Designing a nanobody against a Cytophagales sigma factor

The site on this Sigma-70 family RNA polymerase sigma factor, from Cytophagales, poses a problem of mixed chemistry. Its helices present nonpolar side chains among glutamines, histidines and basic residues, so a nanobody has to cover greasy surface without stranding the polar groups beside it. All structures and binding effects described here are computed, and none has been measured.

Target sequence: MSEQVKKIIGLTCDNYELAATNTVESIRCLSVAKASLHQEFVQLIARHQKLIHSLCSLYYPLPEDRKDLFQEIVLQLWKSYPAFNYQSKVTTWLYRVALNTVFARIRKEKARPKTGPLSEKTDQLPALDSERTENSATQELYRAISQLSDEDKAIILLHLDEHSNDEIAAMMNMSRTNISTRMSRIKNRLSKLFKKEML

Starting nanobody: QVQLQESGGGLVQPGGSLRLSCAASGRTSSSNAPSWFRQAPGKEREFVATAFEIGDYTFYADSVQGRFTVSRDNAKNTVYLQMNSLKPEDTAVYYCAIFETTGSGEEKDYWGQGTQVTVSS

Numbering runs sequentially along each chain, without an antibody scheme. Substituted residues always belong to the binder, and the residues they touch belong to the target. Each step is compared with the baseline, the best design up to that point.

Step 1. Ile54 to Ser alters a CDR2 residue lying against the target's His53, Lys67 and Phe70, while Glu107 to Phe alters a CDR3 residue resting on Arg47. My guess from the prediction is that the pair greatly strengthens binding, and it becomes the baseline. Ser54 has no lasting contact, and Phe107 covers Gln43 and Arg47. The binder shifts, bringing its Phe52 onto Val42 and its Glu53 onto Lys50, while its Asp109 loses a salt bridge to Arg47. The new seating may matter more than either side chain.

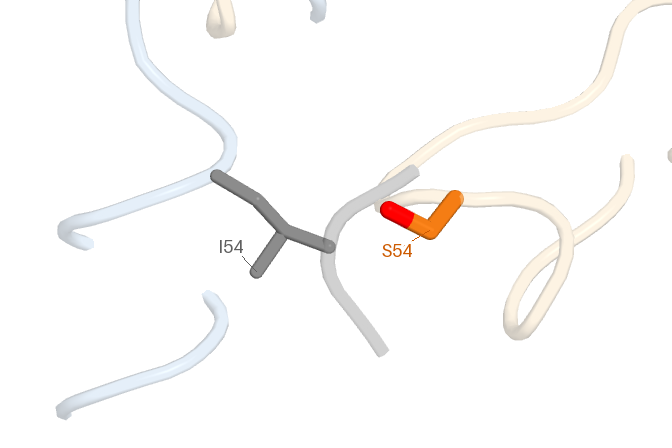
Ile54 to Ser with the old binder laid onto the new pose, old side chain gray and new orange; target residues, blue in these close-ups, are too distant to appear. These views use one predicted model apiece and draw its polar contacts as dashes; only those that persist from model to model count as bonds in the text.

Step 2. Ser54 to Tyr replaces a residue with no steady partner, and Tyr57 to Val removes a ring that now hydrogen-bonds to the target's His53 and leans on Lys67 and Phe70. The variant looks like a better binder in the model, and both substitutions carry forward. Tyr54 packs against Gln49, Lys50, His53 and Phe70, its backbone bonding to Gln49, while Val57 meets Phe70 and Gln71. Moving the ring along CDR2 may let the loop cover this surface more snugly.

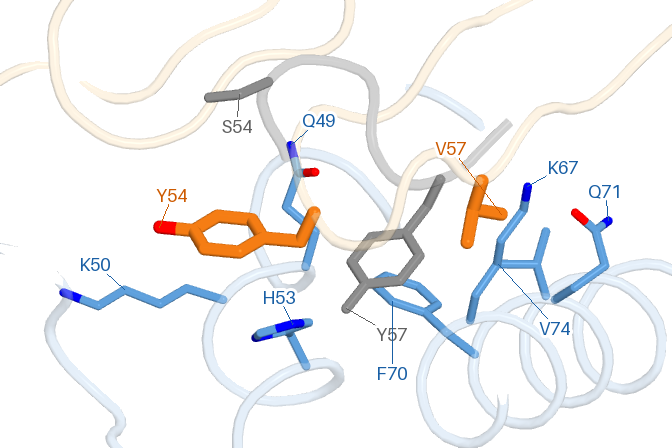
Ser54 to Tyr and Tyr57 to Val, with target Gln49, Lys50, His53, Phe70 and Gln71.

Step 3. Phe52 to Tyr adds a hydroxyl to a CDR2 ring set against the target's Val42, Ile45 and Val74. Asp56 to Glu lengthens an acid that grazes Lys67. The verdict — drop; predicted binding is far worse. No reliable pose emerges. Burying a hydroxyl among nonpolar side chains is a plausible cost, though Glu56 may contribute.

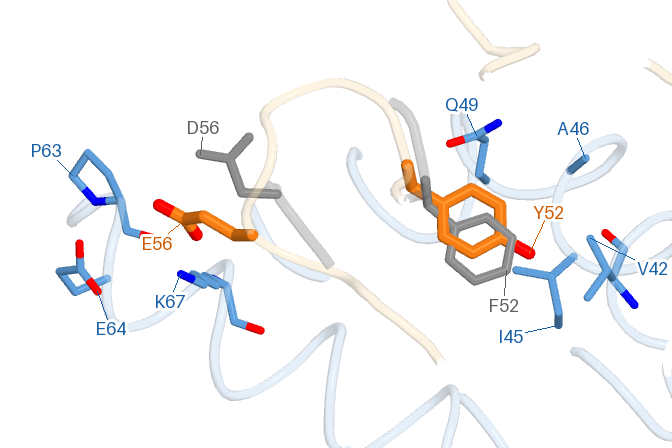
Phe52 to Tyr and Asp56 to Glu on the earlier pose, with target Val42, Ile45 and Lys67.

Step 4. Phe59 to Gly strips a CDR2 ring from the target's His38, Phe41, Val74 and Trp78. In CDR3, Phe99 to Tyr modifies a ring on Gln39, Val42 and Gln43, and Asp109 to Thr replaces an acid brushing those glutamines. I expect these substitutions to weaken binding severely, so the baseline stays. In a shifted pose, Tyr99 still packs and Thr109 hydrogen-bonds to Gln43, but Gly59 only grazes Ile9. Uncovering the aromatic patch is probably the main cost.

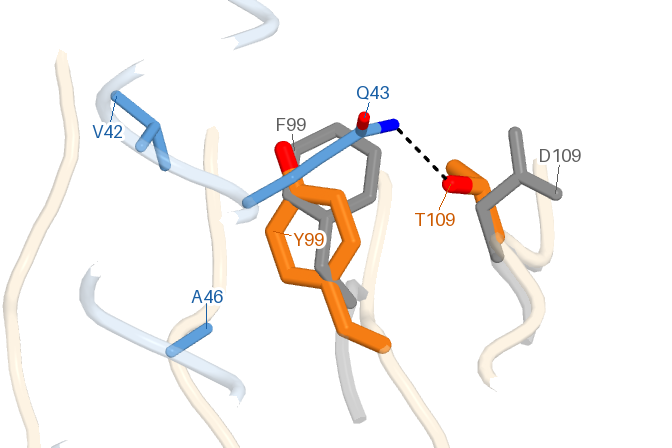
Phe99 to Tyr and Asp109 to Thr, old binder laid onto the new pose, with target Val42, Gln43 and Ala46.

Step 5. Phe59 to Ser and Phe99 to Asn put small polar groups in place of the same rings, one beside the target's Phe41 and Trp78, the other over Val42. The variant looks like a far worse binder in the prediction and is discarded. The model cannot place it with confidence. Lost hydrophobic burial is the likely cause, although the rings' separate shares are unknown.

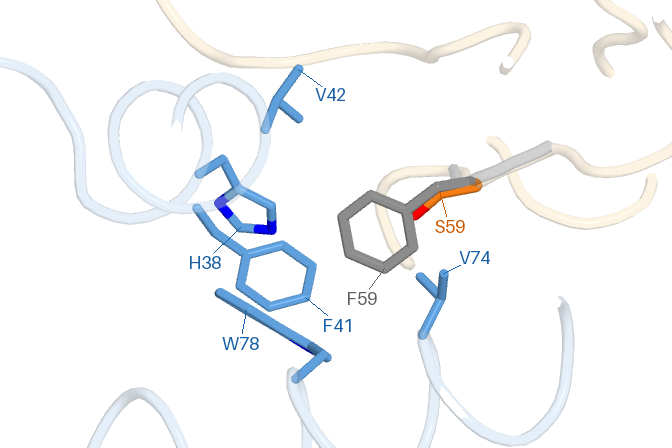
Phe59 to Ser on the earlier pose, with target His38, Phe41, Val42, Val74 and Trp78.

Step 6. Phe107 to Glu restores the original acid where the ring covers the target's Gln43 and Arg47. Lys108 to Tyr changes a residue without a steady contact, and Asp109 to Glu extends the acid near Gln39 and Gln43. This variant — keeper; predicted to bind better, and the new baseline. The pose shifts, Glu107 forms a salt bridge with Arg47, and Glu109 hydrogen-bonds to Gln39. Tyr108 finds no partner. Better polar pairing may explain the gain, with the longer acid supplying extra reach.

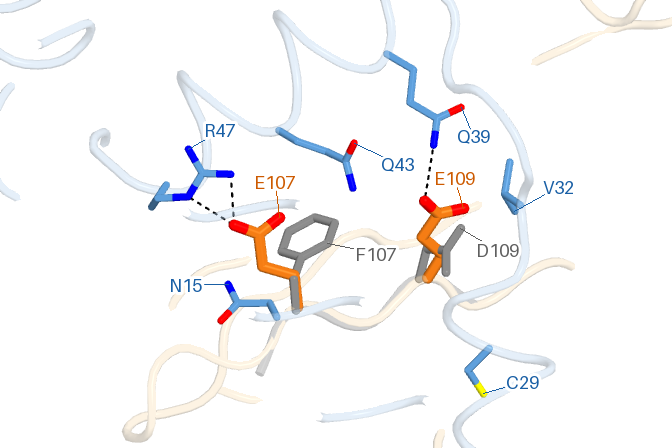
Phe107 to Glu and Asp109 to Glu, old binder laid onto the new pose, with target Gln39, Gln43 and Arg47.

Step 7. Ser31 to Asn changes a CDR1 residue hydrogen-bonded to the backbone of the target's Ala46. Thr28 to Ile and Gly103 to Ser change positions with no regular contact. My guess from the model is that binding is about unchanged, so the baseline stands. The binder shifts, Asn31 only skims Ala46, Arg47, Gln49 and Lys50, and the other two remain unengaged. The serine's bond appears dispensable.

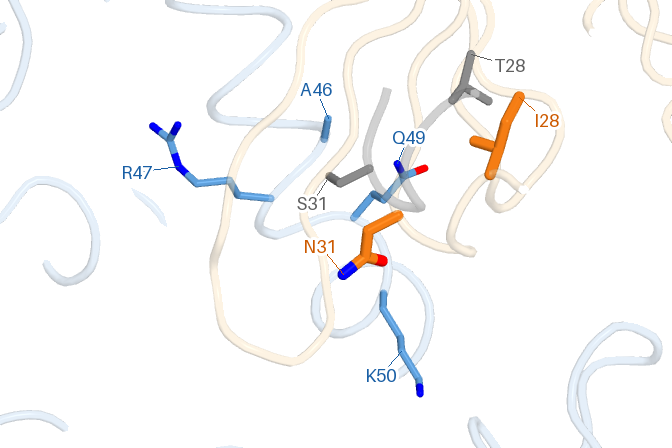
Ser31 to Asn and Thr28 to Ile, with target Ala46, Arg47, Gln49 and Lys50.

Step 8. Ser31 to Arg puts a long cation at that Ala46 contact, Gly55 to Ser adds a side chain close to the target's His53 and Lys67, and Glu107 to Asp shortens the acid paired with Arg47. The variant looks far worse in predicted binding and is set aside. It has no dependable pose. Arg31 could be repelled by the target's Arg47 and Lys50, and Asp107 could fall short of its partner.

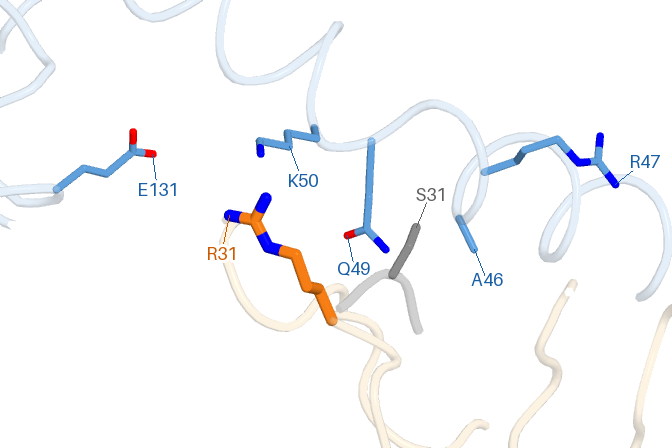
Ser31 to Arg on the earlier pose, with target Ala46, Arg47, Gln49 and Lys50.

Step 9. Phe52 to Tyr returns, with the ring now on the target's Val42, Ile45, Ala46 and Gln49. It comes with Tyr108 to Asn, at a position lacking steady contact. The pair — drop; modelled binding is much worse. Tyr52 hydrogen-bonds to the backbone of Val42, and Asn108's backbone bonds to Arg47. However, the binder moves, and its Ser31, Asn32 and Tyr54 lose their bonds to Ala46 and Gln49. Accommodating the hydroxyl may pull the neighboring loops out of register.

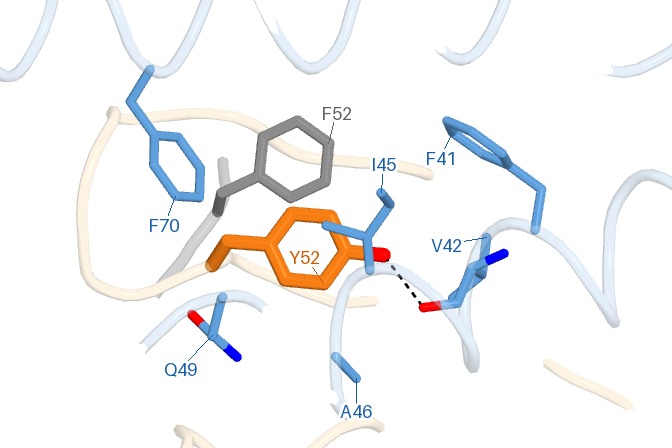
Phe52 to Tyr, with target Val42, Ile45, Ala46 and Gln49.

Step 10. Ser31 to Asn again replaces the serine bonded to the target's Ala46, while Asp56 to Gly removes a side chain resting on Lys67. I expect binding to stay much the same, and neither is kept. After a shift, both new residues touch the target only lightly. The Lys67 contact seems to contribute little, perhaps because it is exposed to water.

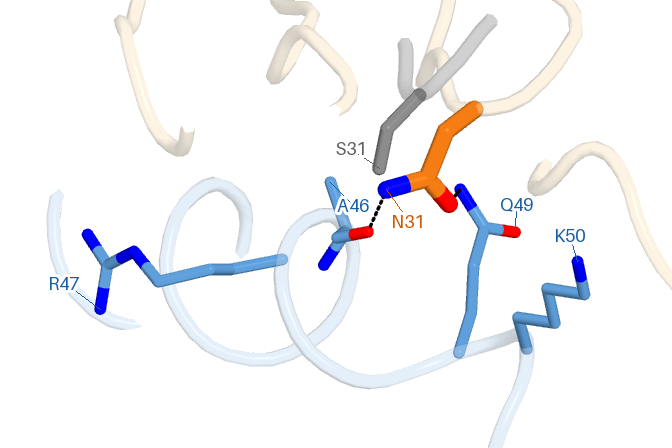
Ser31 to Asn, with target Ala46, Arg47, Gln49 and Lys50.

Step 11. Ser31 to Arg at the Ala46 contact joins Tyr108 to Pro, at an unengaged position, and Glu109 to Arg, which reverses the charge bonded to the target's Gln39. The variant looks like a much worse binder in the model and is rejected. Arg31 lies against Lys50, while Pro108 and Arg109 hold nothing. The shifted binder also loses Glu107's salt bridge and Thr58's backbone bond to Gln71. Added positive charge probably suits this basic site poorly, and proline may distort CDR3.

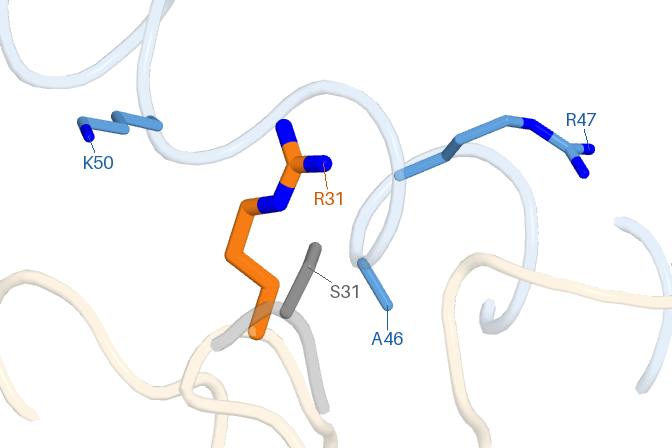
Ser31 to Arg, old binder laid onto the new pose, with target Ala46, Arg47 and Lys50.

Step 12. Gly55 to Asp places an acid where the binder skims the target's His53 and Lys67, and Thr102 to Pro changes a CDR3 residue with no stable contact. The result — no predicted gain or loss, and the baseline remains. Asp55 hydrogen-bonds to His53, forms a salt bridge with Arg66 and packs against Lys67; Pro102 stays free. As the pose shifts, the binder's Tyr54 loses its Gln49 bond and Asp56 leaves Lys67, so the gains may simply be offset.

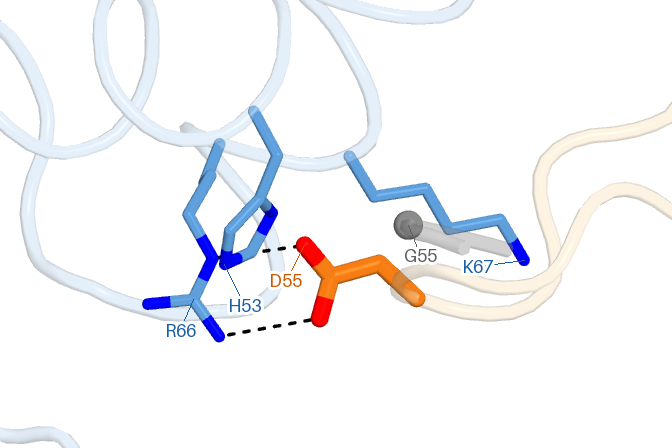
Gly55 to Asp, with target His53, Arg66 and Lys67.

Step 13. Tyr54 to Trp enlarges the ring on the target's Gln49, Lys50 and His53, and Val57 to Leu adds bulk against Phe70 and Gln71. Phe99 to Asn removes the ring over Gln39, Val42 and Gln43. My guess is that together they sharply weaken predicted binding, so none is retained. No trustworthy pose results. Asn99 is shared with step 5, which makes it a suspect, but crowding in CDR2 is also possible.

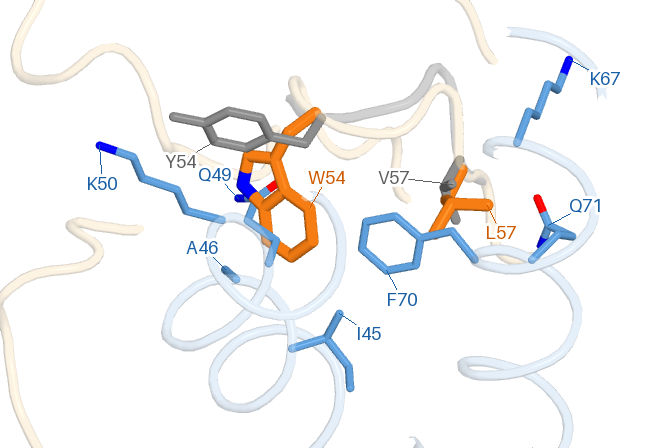
Tyr54 to Trp and Val57 to Leu on the earlier pose, with target Gln49, Lys50, Phe70 and Gln71.

Step 14. Ser31 to Asn, at the Ala46 contact, accompanies Glu53 to Trp, at a CDR2 residue whose backbone bonds to the target's Gln49. The variant looks like a worse binder by computation and is dropped. In the shifted pose, Asn31 disengages, while Trp53 keeps the backbone bond, packs on Gln49, Lys50, His53 and Phe70, and hydrogen-bonds to His53. These added contacts do not explain the decline. Since Asn31 is tolerated in earlier steps, losing an acid near Lys50 may be the cost.

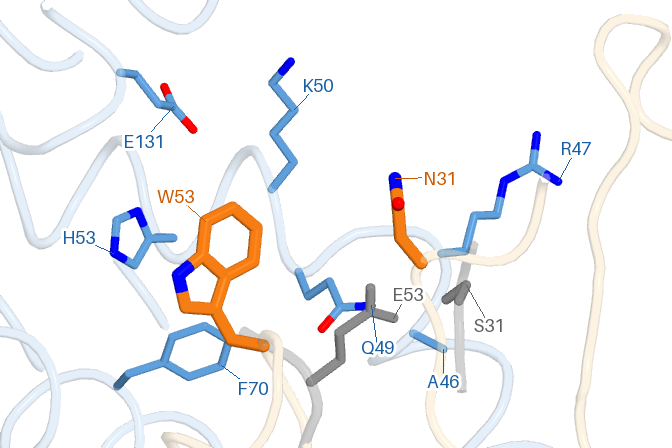
Glu53 to Trp and Ser31 to Asn, with target Gln49, Lys50, His53 and Phe70.

Step 15. Ser31 to Asn is now paired with Asn32 to Asp, changing the CDR1 residues that bond to the target's Ala46 and Gln49 respectively. This variant — no gain, no loss in the prediction, and no change of baseline. The pose shifts and Asn31 makes only glancing contact, but Asp32 keeps the Gln49 bond. That bond uses the binder's backbone, which likely explains the tolerance.

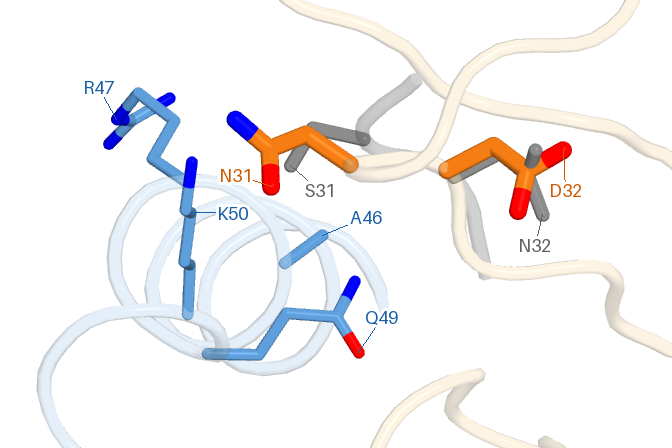
Ser31 to Asn and Asn32 to Asp, with target Ala46, Gln49 and Lys50.

Step 16. Phe52 to Val shrinks the side chain on the target's Val42, Ile45, Ala46 and Gln49, and Glu109 to Leu removes the group that hydrogen-bonds to Gln39. I expect much weaker binding, and the baseline holds. Val52 reaches only Gln49 and Phe70, and Leu109 merely rests on Gln39. With the shift, the binder's Thr50 leaves Val42 and its Phe59 leaves His38. Valine seems too small to fill the nonpolar center, and the lost hydrogen bond may add to the damage.

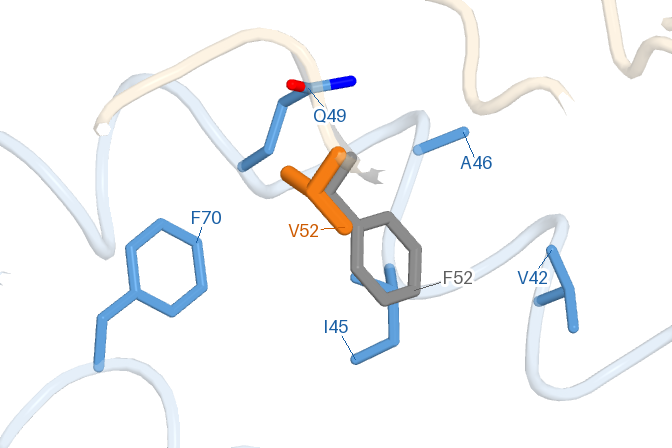
Phe52 to Val, with target Val42, Ile45, Ala46, Gln49 and Phe70.

Step 17. Gly55 to Asn adds an amide near the target's His53 and Lys67, while Glu109 to Val replaces the partner of Gln39. The variant looks like a worse binder in the model and is not kept. Asn55 hydrogen-bonds to His53 and packs against Lys67 and Phe70. Val109 turns to the target's Cys29, bonding backbone to backbone, and to the target's Ser31. The binder shifts, and its own Ser31 loses Ala46. The new contacts apparently fail to repay those surrendered at Gln39 and Ala46.

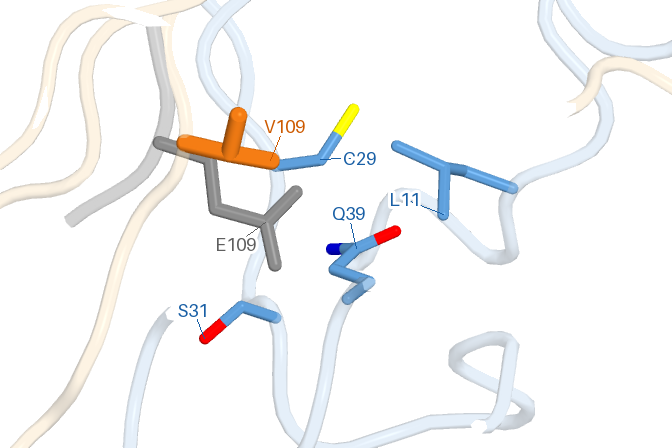
Glu109 to Val, old binder laid onto the new pose, with target Cys29, Ser31 and Gln39.

Step 18. Ser31 to Asn, at the Ala46 contact, comes with Tyr54 to Asp, which removes the ring on the target's Gln49, Lys50 and His53. The pair — no predicted gain or loss, so the baseline stays. Asp54 has no steady partner, but the pose adjusts: Asn31 hydrogen-bonds to Gln49, and the binder's Glu53 engages His53 and Phe70. Neighbors seem able to compensate for the missing ring.

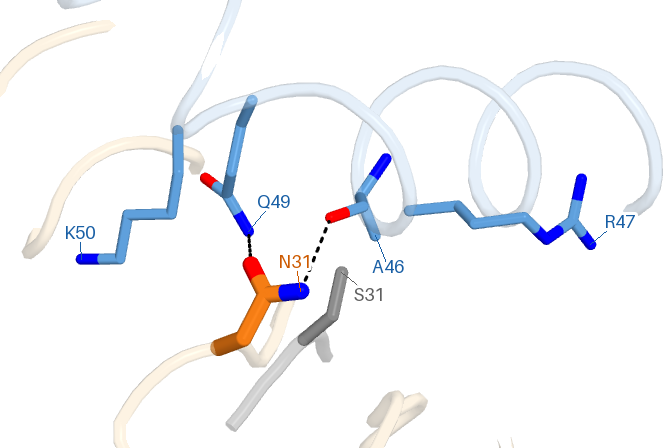
Ser31 to Asn, with target Ala46, Arg47, Gln49 and Lys50.

The best design is the one from step 6. It is predicted to bind far better than the start, with a confidently modelled interface. Its net substitutions are Ile54 to Tyr, Tyr57 to Val, Lys108 to Tyr and Asp109 to Glu.

Final nanobody: QVQLQESGGGLVQPGGSLRLSCAASGRTSSSNAPSWFRQAPGKEREFVATAFEYGDVTFYADSVQGRFTVSRDNAKNTVYLQMNSLKPEDTAVYYCAIFETTGSGEEYEYWGQGTQVTVSS

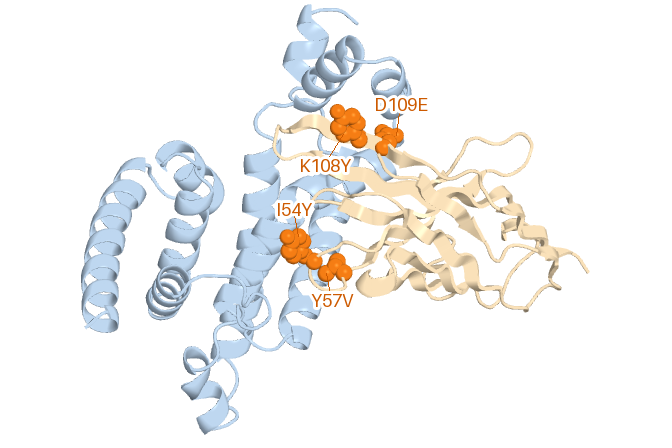
The final complex, target pale blue and binder pale orange, with side chains that differ from the start as orange spheres.

The predictions favor a nonpolar core around the target's Val42. The binder's Phe52 covers Val42, Ile45 and Ala46, Phe59 meets His38, Phe41 and Trp78, and Phe99 spans Gln39 to Gln43, supported by framework Phe37 and Phe47. Every variant that replaces Phe52, Phe59 or Phe99 is predicted to bind far worse, even with tyrosine, although each also carries other substitutions.

Around that core, the predictions favor glutamates at binder positions 107 and 109, facing the target's Arg47 and Gln39, and backbone hydrogen bonds to Gln49 and Gln71. Tyr54 with a compact Val57 suits CDR2, though the ring is replaceable, and positions 31, 32 and 56 tolerate some small substitutions. They disfavor variants with arginine at 31, tryptophan at 53, or a nonpolar or basic residue at 109. Extra contacts at the rim bring no predicted benefit when they displace existing ones.